The target, a DUF3788 domain-containing protein from Bacteroidota, has this sequence: MNEQLLLRDENIFPDEDVLKTVLGDLYPVYREFIEIVTGEKYSLETQWNYYKDGKSWLCKVSKKKKTILWLSVWSGYFKTGFYFTEKSMEAILALEIEKDLKETFLSTKPIGKLKPLVIDISSREQLKDALAVVGCKILNI

The starting design is a 66-residue minibinder: PIEEYFSEEELEEVLRRLARRIGRPEFGHVPEDPSKSSELAKELLRDAADELDEEELIEFIKSFLE

This is the structural model for those sequences.
């Protein structure tokens, strides 16, 4: 069963009204995530870009021009994608996050020297894990 | 710079192969059409170049050309 990637129209910038519509009940969870990562603790920046090869808007979350994660909006969830190097393996395994996330991370085939870590967020309770991974990425860049 | 170790053609091929490897729904990217380049792949390669030392970056790039 394929899930549907949203925000596919290059001509419709994902402003707050668009995001409320496509995220629906998840919009408050998305908003909380963004406010935390752009707040005083993390001080990250966000930029929505349309990626032509995938024909969707993705939100790049960055610190000083270094990417922390890319966020995409799907039907029923938003996805946070991180790319770590092998140097970060021990730090990830030490995080207090769901065992299933660590197992998936360990079993994912590397892309050269990169290891993707992906969290599909469909509830507020998942923000704790996503924020822990954000913190880890910040410390390892 | 890595341009001293790889031809322009090799670097273009690396970007195409990287784009195919990250262009998967589970990673949040669904390429609609194969392309010779991907802005996302370019951003990721730039991030890797900033994070990896020269030896690591050369090995990373070589891993796509075998």
């Amino acid at each position: 069963m394929n899930e549907q990637l949203l925000l596919r129209d290059e001509n419709i910038f994902p402003d707050e009204d668009v995001l409320k519509t496509v995220l629906g009940d998840l919009y408050p969870v998305y908003r909380e995530f963004i406010e935390i990562v752009t707040g005083e603790k993390y001080s990250l920046e966000t930029q929505w870009n349309y990626y032509k090869d995938g024909k969707s808007w993705l939100c790049k979350v960055s610190k000083k021009k270094k990417t922390i994660l890319w966020l995409s909006v799907w039907s029923g969830y938003f996805k946070t994608g991180f790319y770590f190097t092998e140097k970060s393996m021990e730090a990830i395994l030490a995080l207090e996050i769901e065992k299933d996330l660590k197992e998936t991370f360990l079993s994912t085939k590397p892309i050269g020297k990169l290891k993707p870590l992906v969290i599909d967020i469909s509830s507020r309770e998942q923000l704790k894990d996503a924020l822990a991974v954000v913190g880890c990425k910040i410390l390892n860049i | 710079p890595i341009e001293e170790y790889f031809s322009e053609e090799e670097l273009e091929e690396v970007l195409r192969r990287l784009a195919r490897r990250i262009g998967r729904p589970e990673f949040g990217h669904v390429p609609e059409d194969p392309s010779k380049s991907s802005e996302l792949a370019k951003e990721l390669l730039r991030d890797a170049a900033d994070e990896l030392d020269e030896e690591e970056l050369i090995e990373f790039i070589k891993s796509f050309l075998e």

The site spans the target's strands and neighbouring loops. Tyr51, Trp70, Trp74 and Tyr83 form an aromatic surface, a loop presents Ile111 and Leu114, and Asp53 and several lysines supply charge. All structures and binding outcomes here come from computation, not measurement.

Each variant is compared with the baseline, the best design so far. Substituted residues belong to the binder, and the partners they touch belong to the target.

How does p.Arg21Trp/p.Glu56Trp fare? Arg21 hydrogen-bonds to the Pro110 backbone and rests against Ile111, while Glu56 pairs with Lys87 and touches Lys113. It is predicted to fare far worse, with no reliable placement on the target. Exchanging charged partners for bulky rings may be responsible.

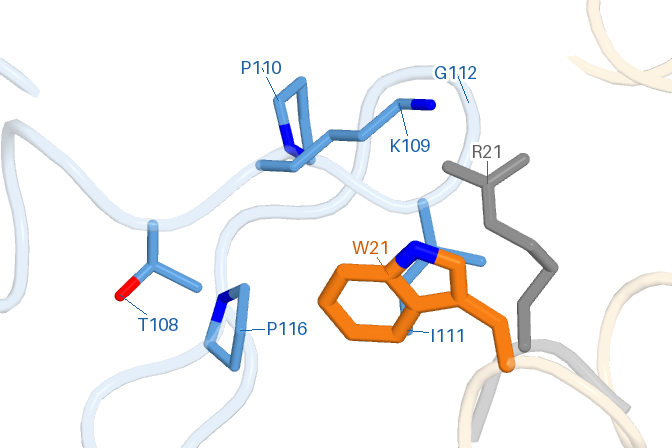
p.Arg21Trp near target Pro110 and Ile111, with the old side chain gray, the new one orange and target residues blue. Throughout, dashed lines are the polar contacts of just the one model drawn; the text counts only contacts that most of the models share.

True or false: p.Leu44Val/p.Phe60His weakens predicted binding? Leu44 contacts Trp70, Tyr83 and Leu114, and Phe60 lies along Gly112, Lys113 and Leu114. False: predicted binding strengthens, and this becomes the baseline. His60 keeps that packing and hydrogen-bonds to the Lys113 backbone. Val44 retains only Tyr83, while binder Ala48 reaches Leu114 and Arg21 loses its backbone bond. Smaller side chains may seat more closely, but neither substitution is isolated.

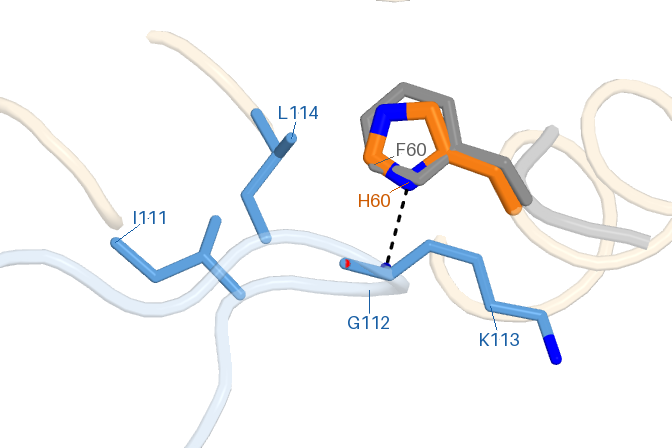
p.Phe60His beside target Gly112, Lys113 and Leu114.

How does p.Leu18Val/p.Ser38Thr compare in affinity? Leu18 grazes Ile111, and Ser38 hydrogen-bonds to Asp53. It falls short in the prediction. Val18 has no lasting contact, and Thr38 loses the hydrogen bond. Binder Glu39 gains a backbone bond to Asp53 but brings like charges together, a possible cost.

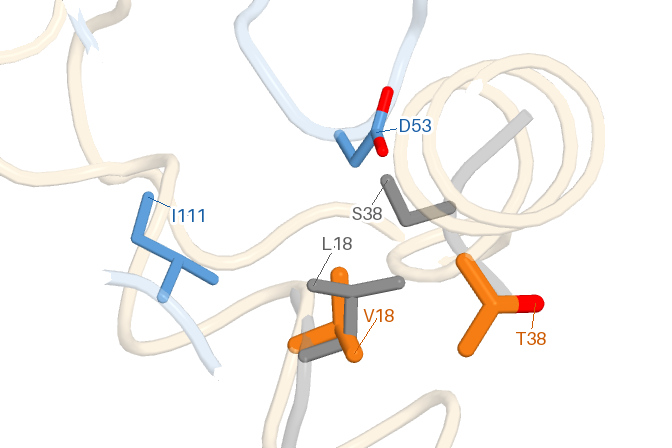
p.Leu18Val/p.Ser38Thr with target Asp53 and Ile111.

Would p.Arg21Glu/p.Glu43Asp bind better or worse? Arg21 touches Ile111; Glu43 hydrogen-bonds to Tyr51, pairs with Lys60 and lies against Tyr51 and Trp70. Far worse, by prediction. Glu21 still touches Ile111, and the shorter Asp43 keeps both polar links. Only Asp43's packing on Tyr51 and binder Ile22's on Ile111 disappear, which hardly explains so large a drop.

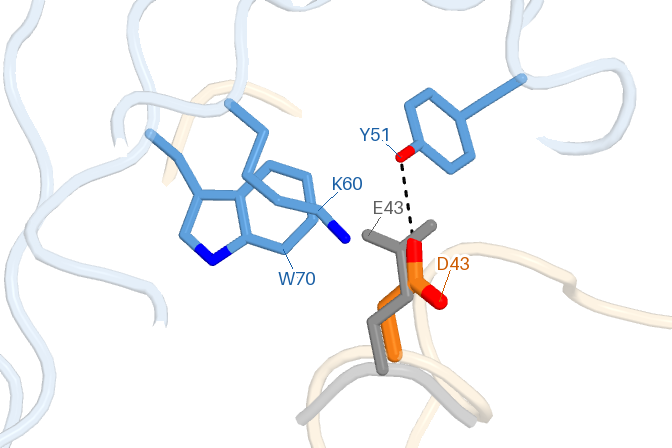
p.Glu43Asp among target Tyr51, Lys60 and Trp70.

How does p.Ala19Asn/p.Glu26Ala/p.Glu66Gln fare? Ala19 and Glu66 have no stable partners, and Glu26 brushes Lys79 and Val118. It is predicted to fare worse. Asn19 hydrogen-bonds to Asp53, Ala26 skims Ser72 and Trp74, and Gln66 stays free. Binder Phe27 leaves Ile111 and Pro116, perhaps outweighing the new bond.

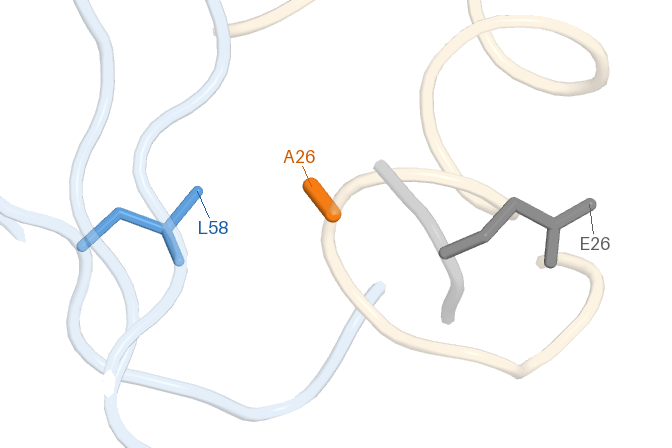
p.Glu26Ala near target Leu58, with the old binder overlaid on the new pose.

True or false: p.Glu32Trp/p.Val44Phe/p.Phe64Ser weakens predicted binding? Glu32 pairs with Arg8, touches Lys55 and bonds backbone to backbone with Asp53. Val44 meets Tyr83, and Phe64 covers Ile111 and Gly112. True: it becomes far weaker. Phe44 adds Ile111 and Leu114, but Trp32 merely leans on Asp53 and Ser64 scarcely reaches Gly112. Lost polar links and hydrophobic cover probably both matter.

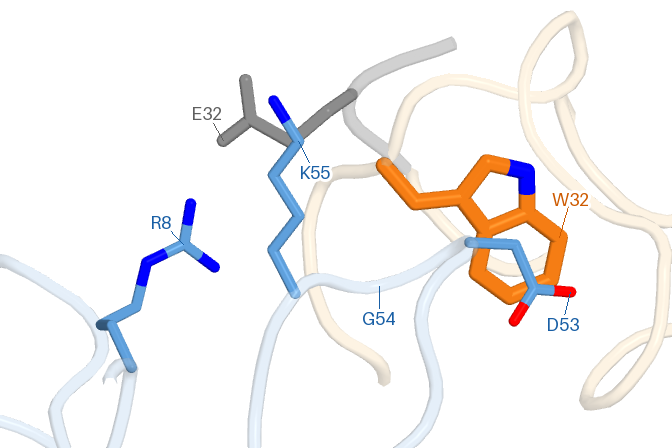
p.Glu32Trp with target Arg8, Asp53, Gly54 and Lys55.

How does p.Asp33Asn/p.Leu40Phe compare? Asp33 grazes Asp53, and Leu40 nestles among Tyr51, Leu58 and Trp70. Its predicted affinity falls short. Asn33 drifts out of contact, while Phe40 keeps the same partners. The ring may fit less comfortably than leucine, though the contacts leave the cause open.

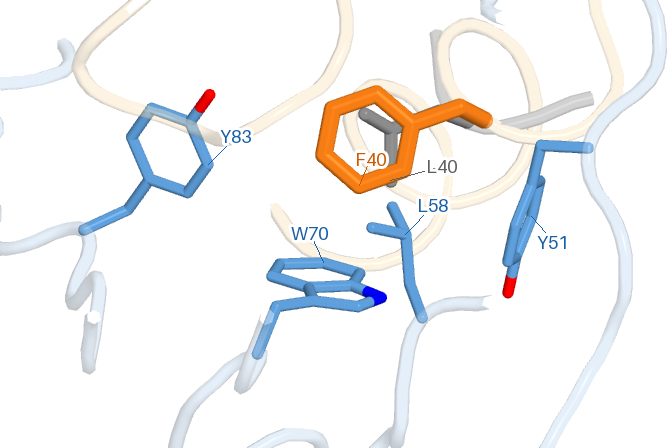
p.Leu40Phe among target Tyr51, Leu58, Trp70 and Tyr83.

Would p.Arg21Ile/p.Gly28Val/p.Val30Leu bind better or worse? Arg21 rests on Ile111, Gly28 skims Leu58, Ser72, Trp74 and Lys79, and Val30 lightly touches Leu5, Asp53, Gly54 and Trp74. Far worse, the prediction says, and no convincing complex emerges. Glycine permits turns that valine resists, so the binder's loop may be strained.

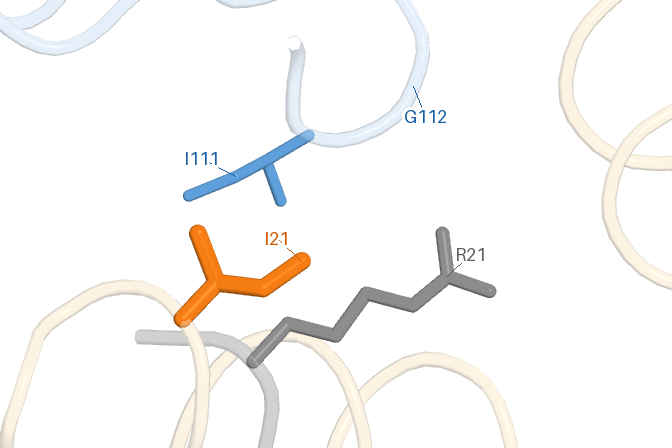
p.Arg21Ile near target Ile111 and Gly112, overlaid on the earlier pose.

How does p.Ile22Leu/p.Pro25Val/p.His60Phe fare? Ile22 contacts Tyr83 and Ile111, Pro25 meets Trp74, and His60 bonds to the Lys113 backbone. It is predicted to fare about equally, so the baseline stays. The pose shifts: Leu22 keeps Tyr83, Val25 reaches Tyr83 and Pro116, and Phe60 packs without the bond. New hydrogen bonds from binder Arg21 to Pro110 and Glu26 to Tyr83 may compensate.

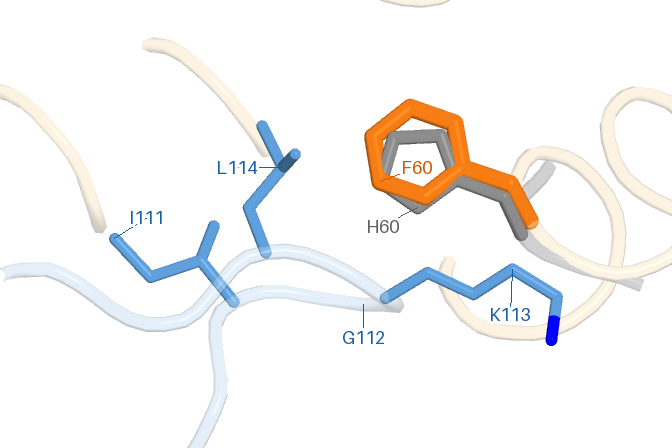
p.His60Phe beside target Gly112, Lys113 and Leu114.

True or false: p.Ser37Thr/p.Glu51Trp/p.Phe64Val weakens predicted binding? Ser37 brushes Asp53, Glu51 forms a salt bridge with Lys137, and Phe64 covers Ile111 and Gly112. True: it becomes weaker. Trp51 spreads across Lys66, Ile68, Lys137, Asn140 and Ile141, but Thr37 disengages and Val64 only grazes Gly112. The extra surface apparently cannot repay the lost salt bridge and loop packing.

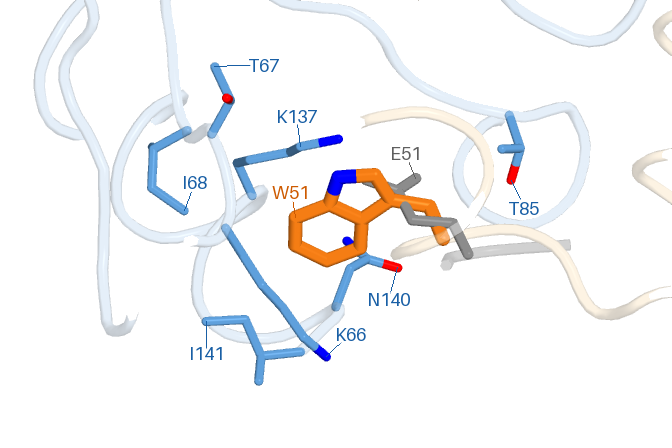
p.Glu51Trp near target Lys66, Ile68, Lys137 and Ile141.

How does p.Leu18Glu/p.Glu32Leu/p.Phe64Tyr compare? Leu18 skims Ile111, Glu32 engages Arg8, Asp53 and Lys55, and Phe64 lies on Ile111 and Gly112. Its predicted affinity falls far short. Glu18 has no lasting partner, Leu32 touches just Asp53, and Tyr64 keeps only Ile111. A nonpolar residue 32 again loses the polar links, a plausible contributor.

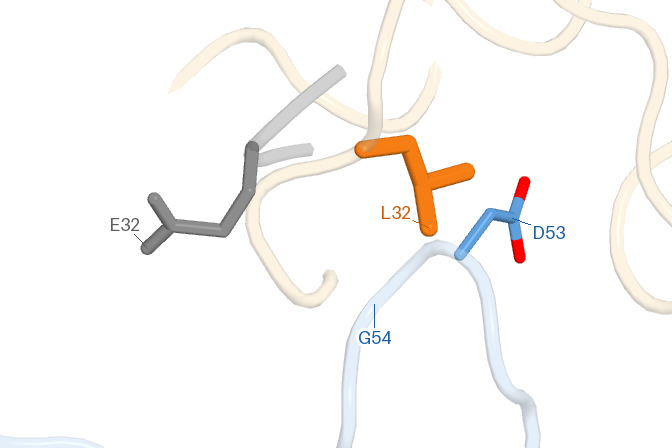
p.Glu32Leu near target Asp53 and Gly54, with the old binder overlaid on the new pose.

Would p.Glu26Val/p.Gly28Trp/p.Val30Tyr bind better or worse? All three original residues touch lightly, Glu26 near Lys79 and Val118, the others around Trp74. Far worse, by prediction. Val26 reaches Tyr83, Trp28 meets Glu3 and Trp74, and Tyr30 brushes Asp53, while binder Phe27 leaves Ile111 and Pro116. Added bulk may distort this turn.

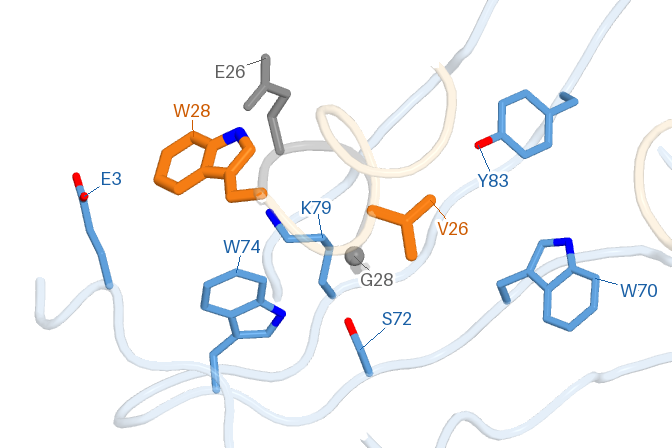
p.Glu26Val/p.Gly28Trp near target Glu3, Trp74 and Tyr83, with the old binder overlaid on the new pose.

How does p.Phe27Ile/p.Leu40Ile/p.Leu52Ala fare? Phe27 contacts Thr108, Ile111 and Pro116, Leu40 sits among Tyr51, Leu58 and Trp70, and Leu52 meets Thr85 and Lys113. It is predicted to fare far worse, without a dependable pose. Shrinking or reshaping several hydrophobic anchors together probably spoils the fit.

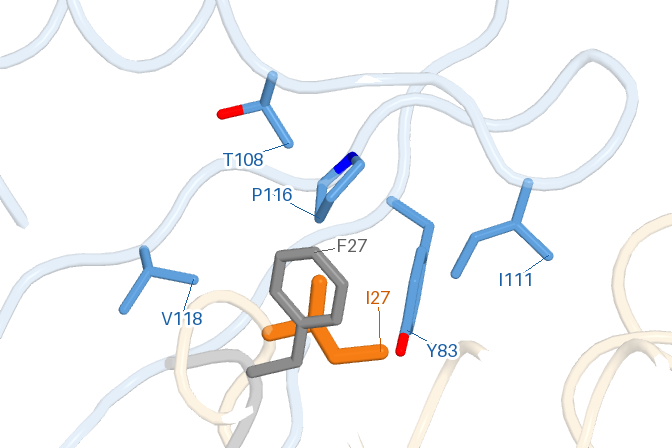
p.Phe27Ile near target Thr108, Ile111 and Pro116.

True or false: p.Ile22Glu/p.Leu52Ala weakens predicted binding? Ile22 lies against Tyr83 and Ile111, and Leu52 against Thr85 and Lys113. True: it becomes far weaker, with no trustworthy placement. Glu22 would put charge on a hydrophobic patch, though Ala52, shared with the previous variant, is also suspect.

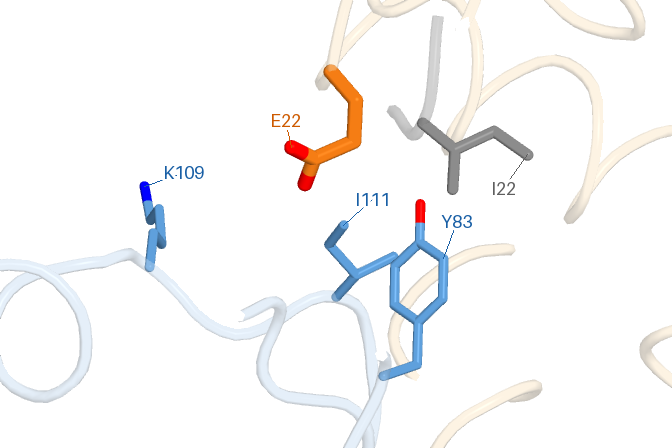
p.Ile22Glu near target Tyr83 and Ile111, overlaid on the earlier pose.

How does p.Phe27Leu/p.Ser38Asp/p.Phe64Tyr compare? Phe27 and Phe64 both touch Ile111, and Ser38 hydrogen-bonds to Asp53. It falls far short in the prediction. Leu27 retains only Pro116, Asp38 loses the bond, and Tyr64 gives up Gly112 while bonding to the Ile111 backbone. Reduced packing and an acid beside Asp53 are likely costs.

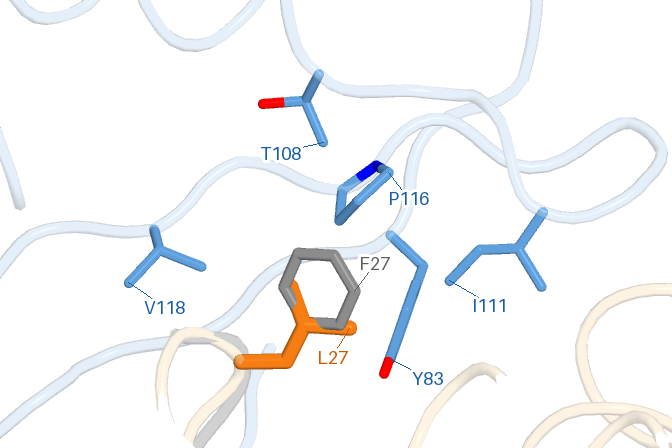
p.Phe27Leu near target Thr108, Ile111 and Pro116.

Would p.Gly23His/p.Pro25Val/p.Asp50Lys bind better or worse? Gly23 and Asp50 lack steady partners, and Pro25 rests on Trp74. Better, by prediction, and it becomes the baseline. His23 meets Asp53, Lys50 hydrogen-bonds to the Lys65 backbone, and Val25 lightly touches the Tyr83 and Pro116 area. Binder Arg21 bonds to the Lys109 backbone, while Phe27 leaves Ile111 and Pro116, and Glu32 leaves Arg8. Recruiting idle positions may help, though credit cannot be divided.

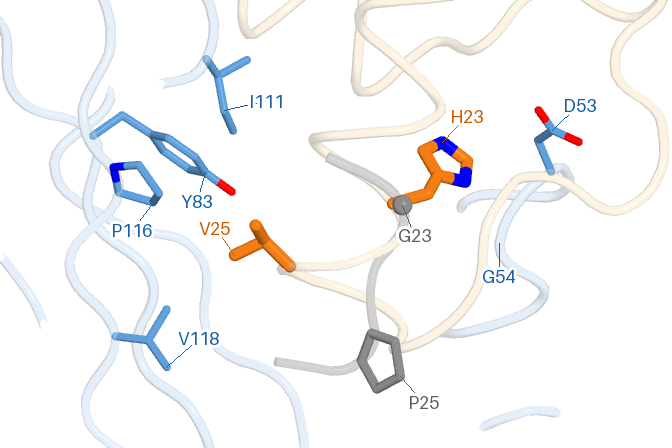
p.Gly23His/p.Pro25Val near target Asp53, Tyr83 and Pro116, with the old binder overlaid on the new pose.

How does p.Ile22Leu/p.Ser37Asp/p.Glu39Gln fare? Ile22 contacts Tyr83 and Ile111, Ser37 grazes Asp53, and Glu39 leans on Tyr51. It is predicted to fare about equally, and is not kept. Leu22 holds only Tyr83, Asp37 disengages, and Gln39 preserves its contact. Hydrogen bonds from binder His23 and Ser38 to Asp53 may offset Glu32's lost salt bridge with Lys55.

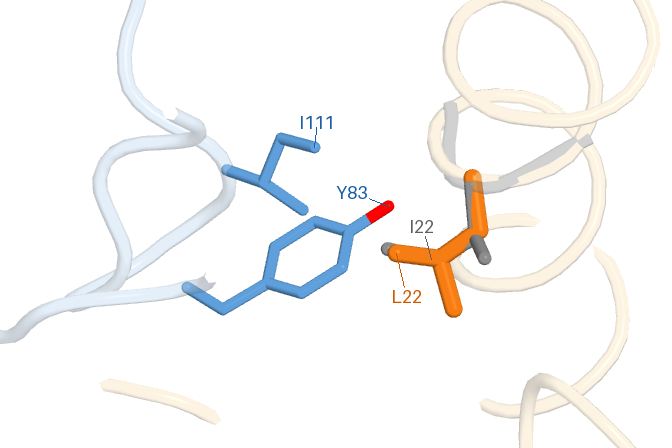
p.Ile22Leu beside target Tyr83 and Ile111.

True or false: p.Arg21Gln/p.His29Arg weakens predicted binding? Arg21 bonds to the Lys109 and Pro110 backbones and touches Ile111, while His29 has no regular partner. False: it barely shifts, and the baseline stands. Gln21 keeps only Ile111, and Arg29 approaches the like-charged Arg8. Losing the backbone bonds may be balanced by relieving repulsion from Lys109.

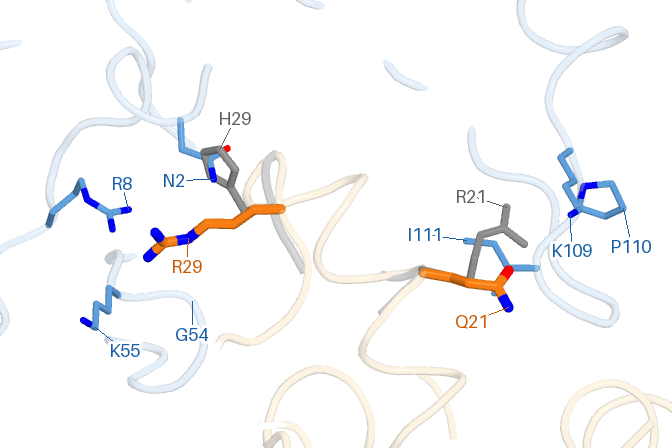
p.Arg21Gln/p.His29Arg with target Arg8, Lys109, Pro110 and Ile111.

How does p.His29Arg/p.Glu39Gln compare? His29 is unengaged, and Glu39 touches Tyr51. Its predicted affinity closely matches the baseline, which is retained. Arg29 again nears Arg8, and Gln39 keeps Tyr51, suggesting that this contact needs no charge.

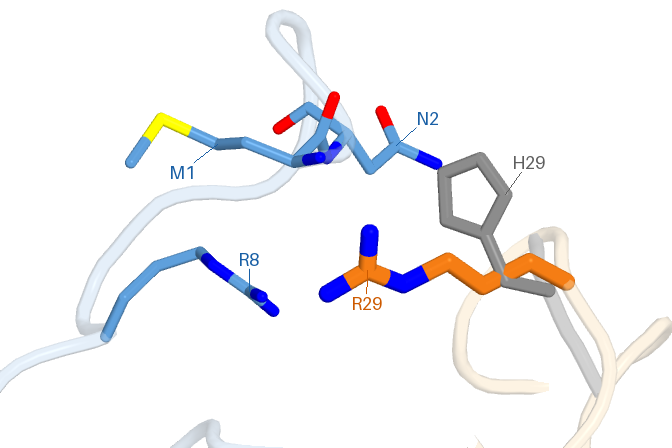
p.His29Arg near target Met1, Asn2 and Arg8.

The best design overall carries p.Gly23His/p.Pro25Val/p.Leu44Val/p.Asp50Lys/p.Phe60His. It is predicted to bind far better than the start, with a confidently modelled interface: PIEEYFSEEELEEVLRRLARRIHRVEFGHVPEDPSKSSELAKEVLRDAAKELDEEELIEHIKSFLE

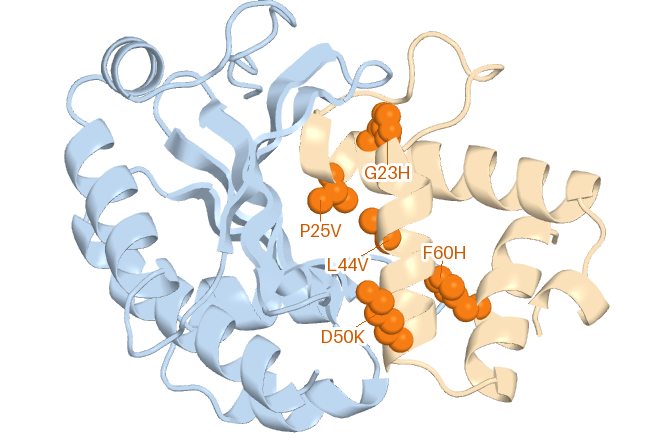
The final complex, with the target pale blue, the binder pale orange and side chains that differ from the start as orange spheres.

The predictions favor a hydrophobic centre, although grouped substitutions leave individual roles uncertain. Binder Leu40 and Val44 cover target Trp70, position 22 suits isoleucine or leucine against Tyr83, and Leu52 meets Thr85 and Lys113. Binder Phe64 and a ring at position 60, histidine or phenylalanine, hold the target loop from Ile111 to Leu114. Binder Phe27 is worth keeping, though it ends up against different partners: Leu5, Tyr51, Gly54, Ser56 and Leu58.

Around that centre, the predictions favor binder glutamates at 32, 43, 51 and 59, facing target Lys55, Lys60, Lys137 and Lys113 respectively. Binder Glu26 and Asp47 hydrogen-bond to Tyr83 and Thr67, His23 meets Asp53, and Lys50 reaches the Lys65 backbone. Position 21 accommodates arginine or glutamine, and positions 29 and 39 show some latitude.

The predictions disfavor variants that trade these glutamates for hydrophobic residues, replace Phe27 or Phe64, trim Leu52, add bulk at Gly28, or put an acid at binder position 21, 22 or 38.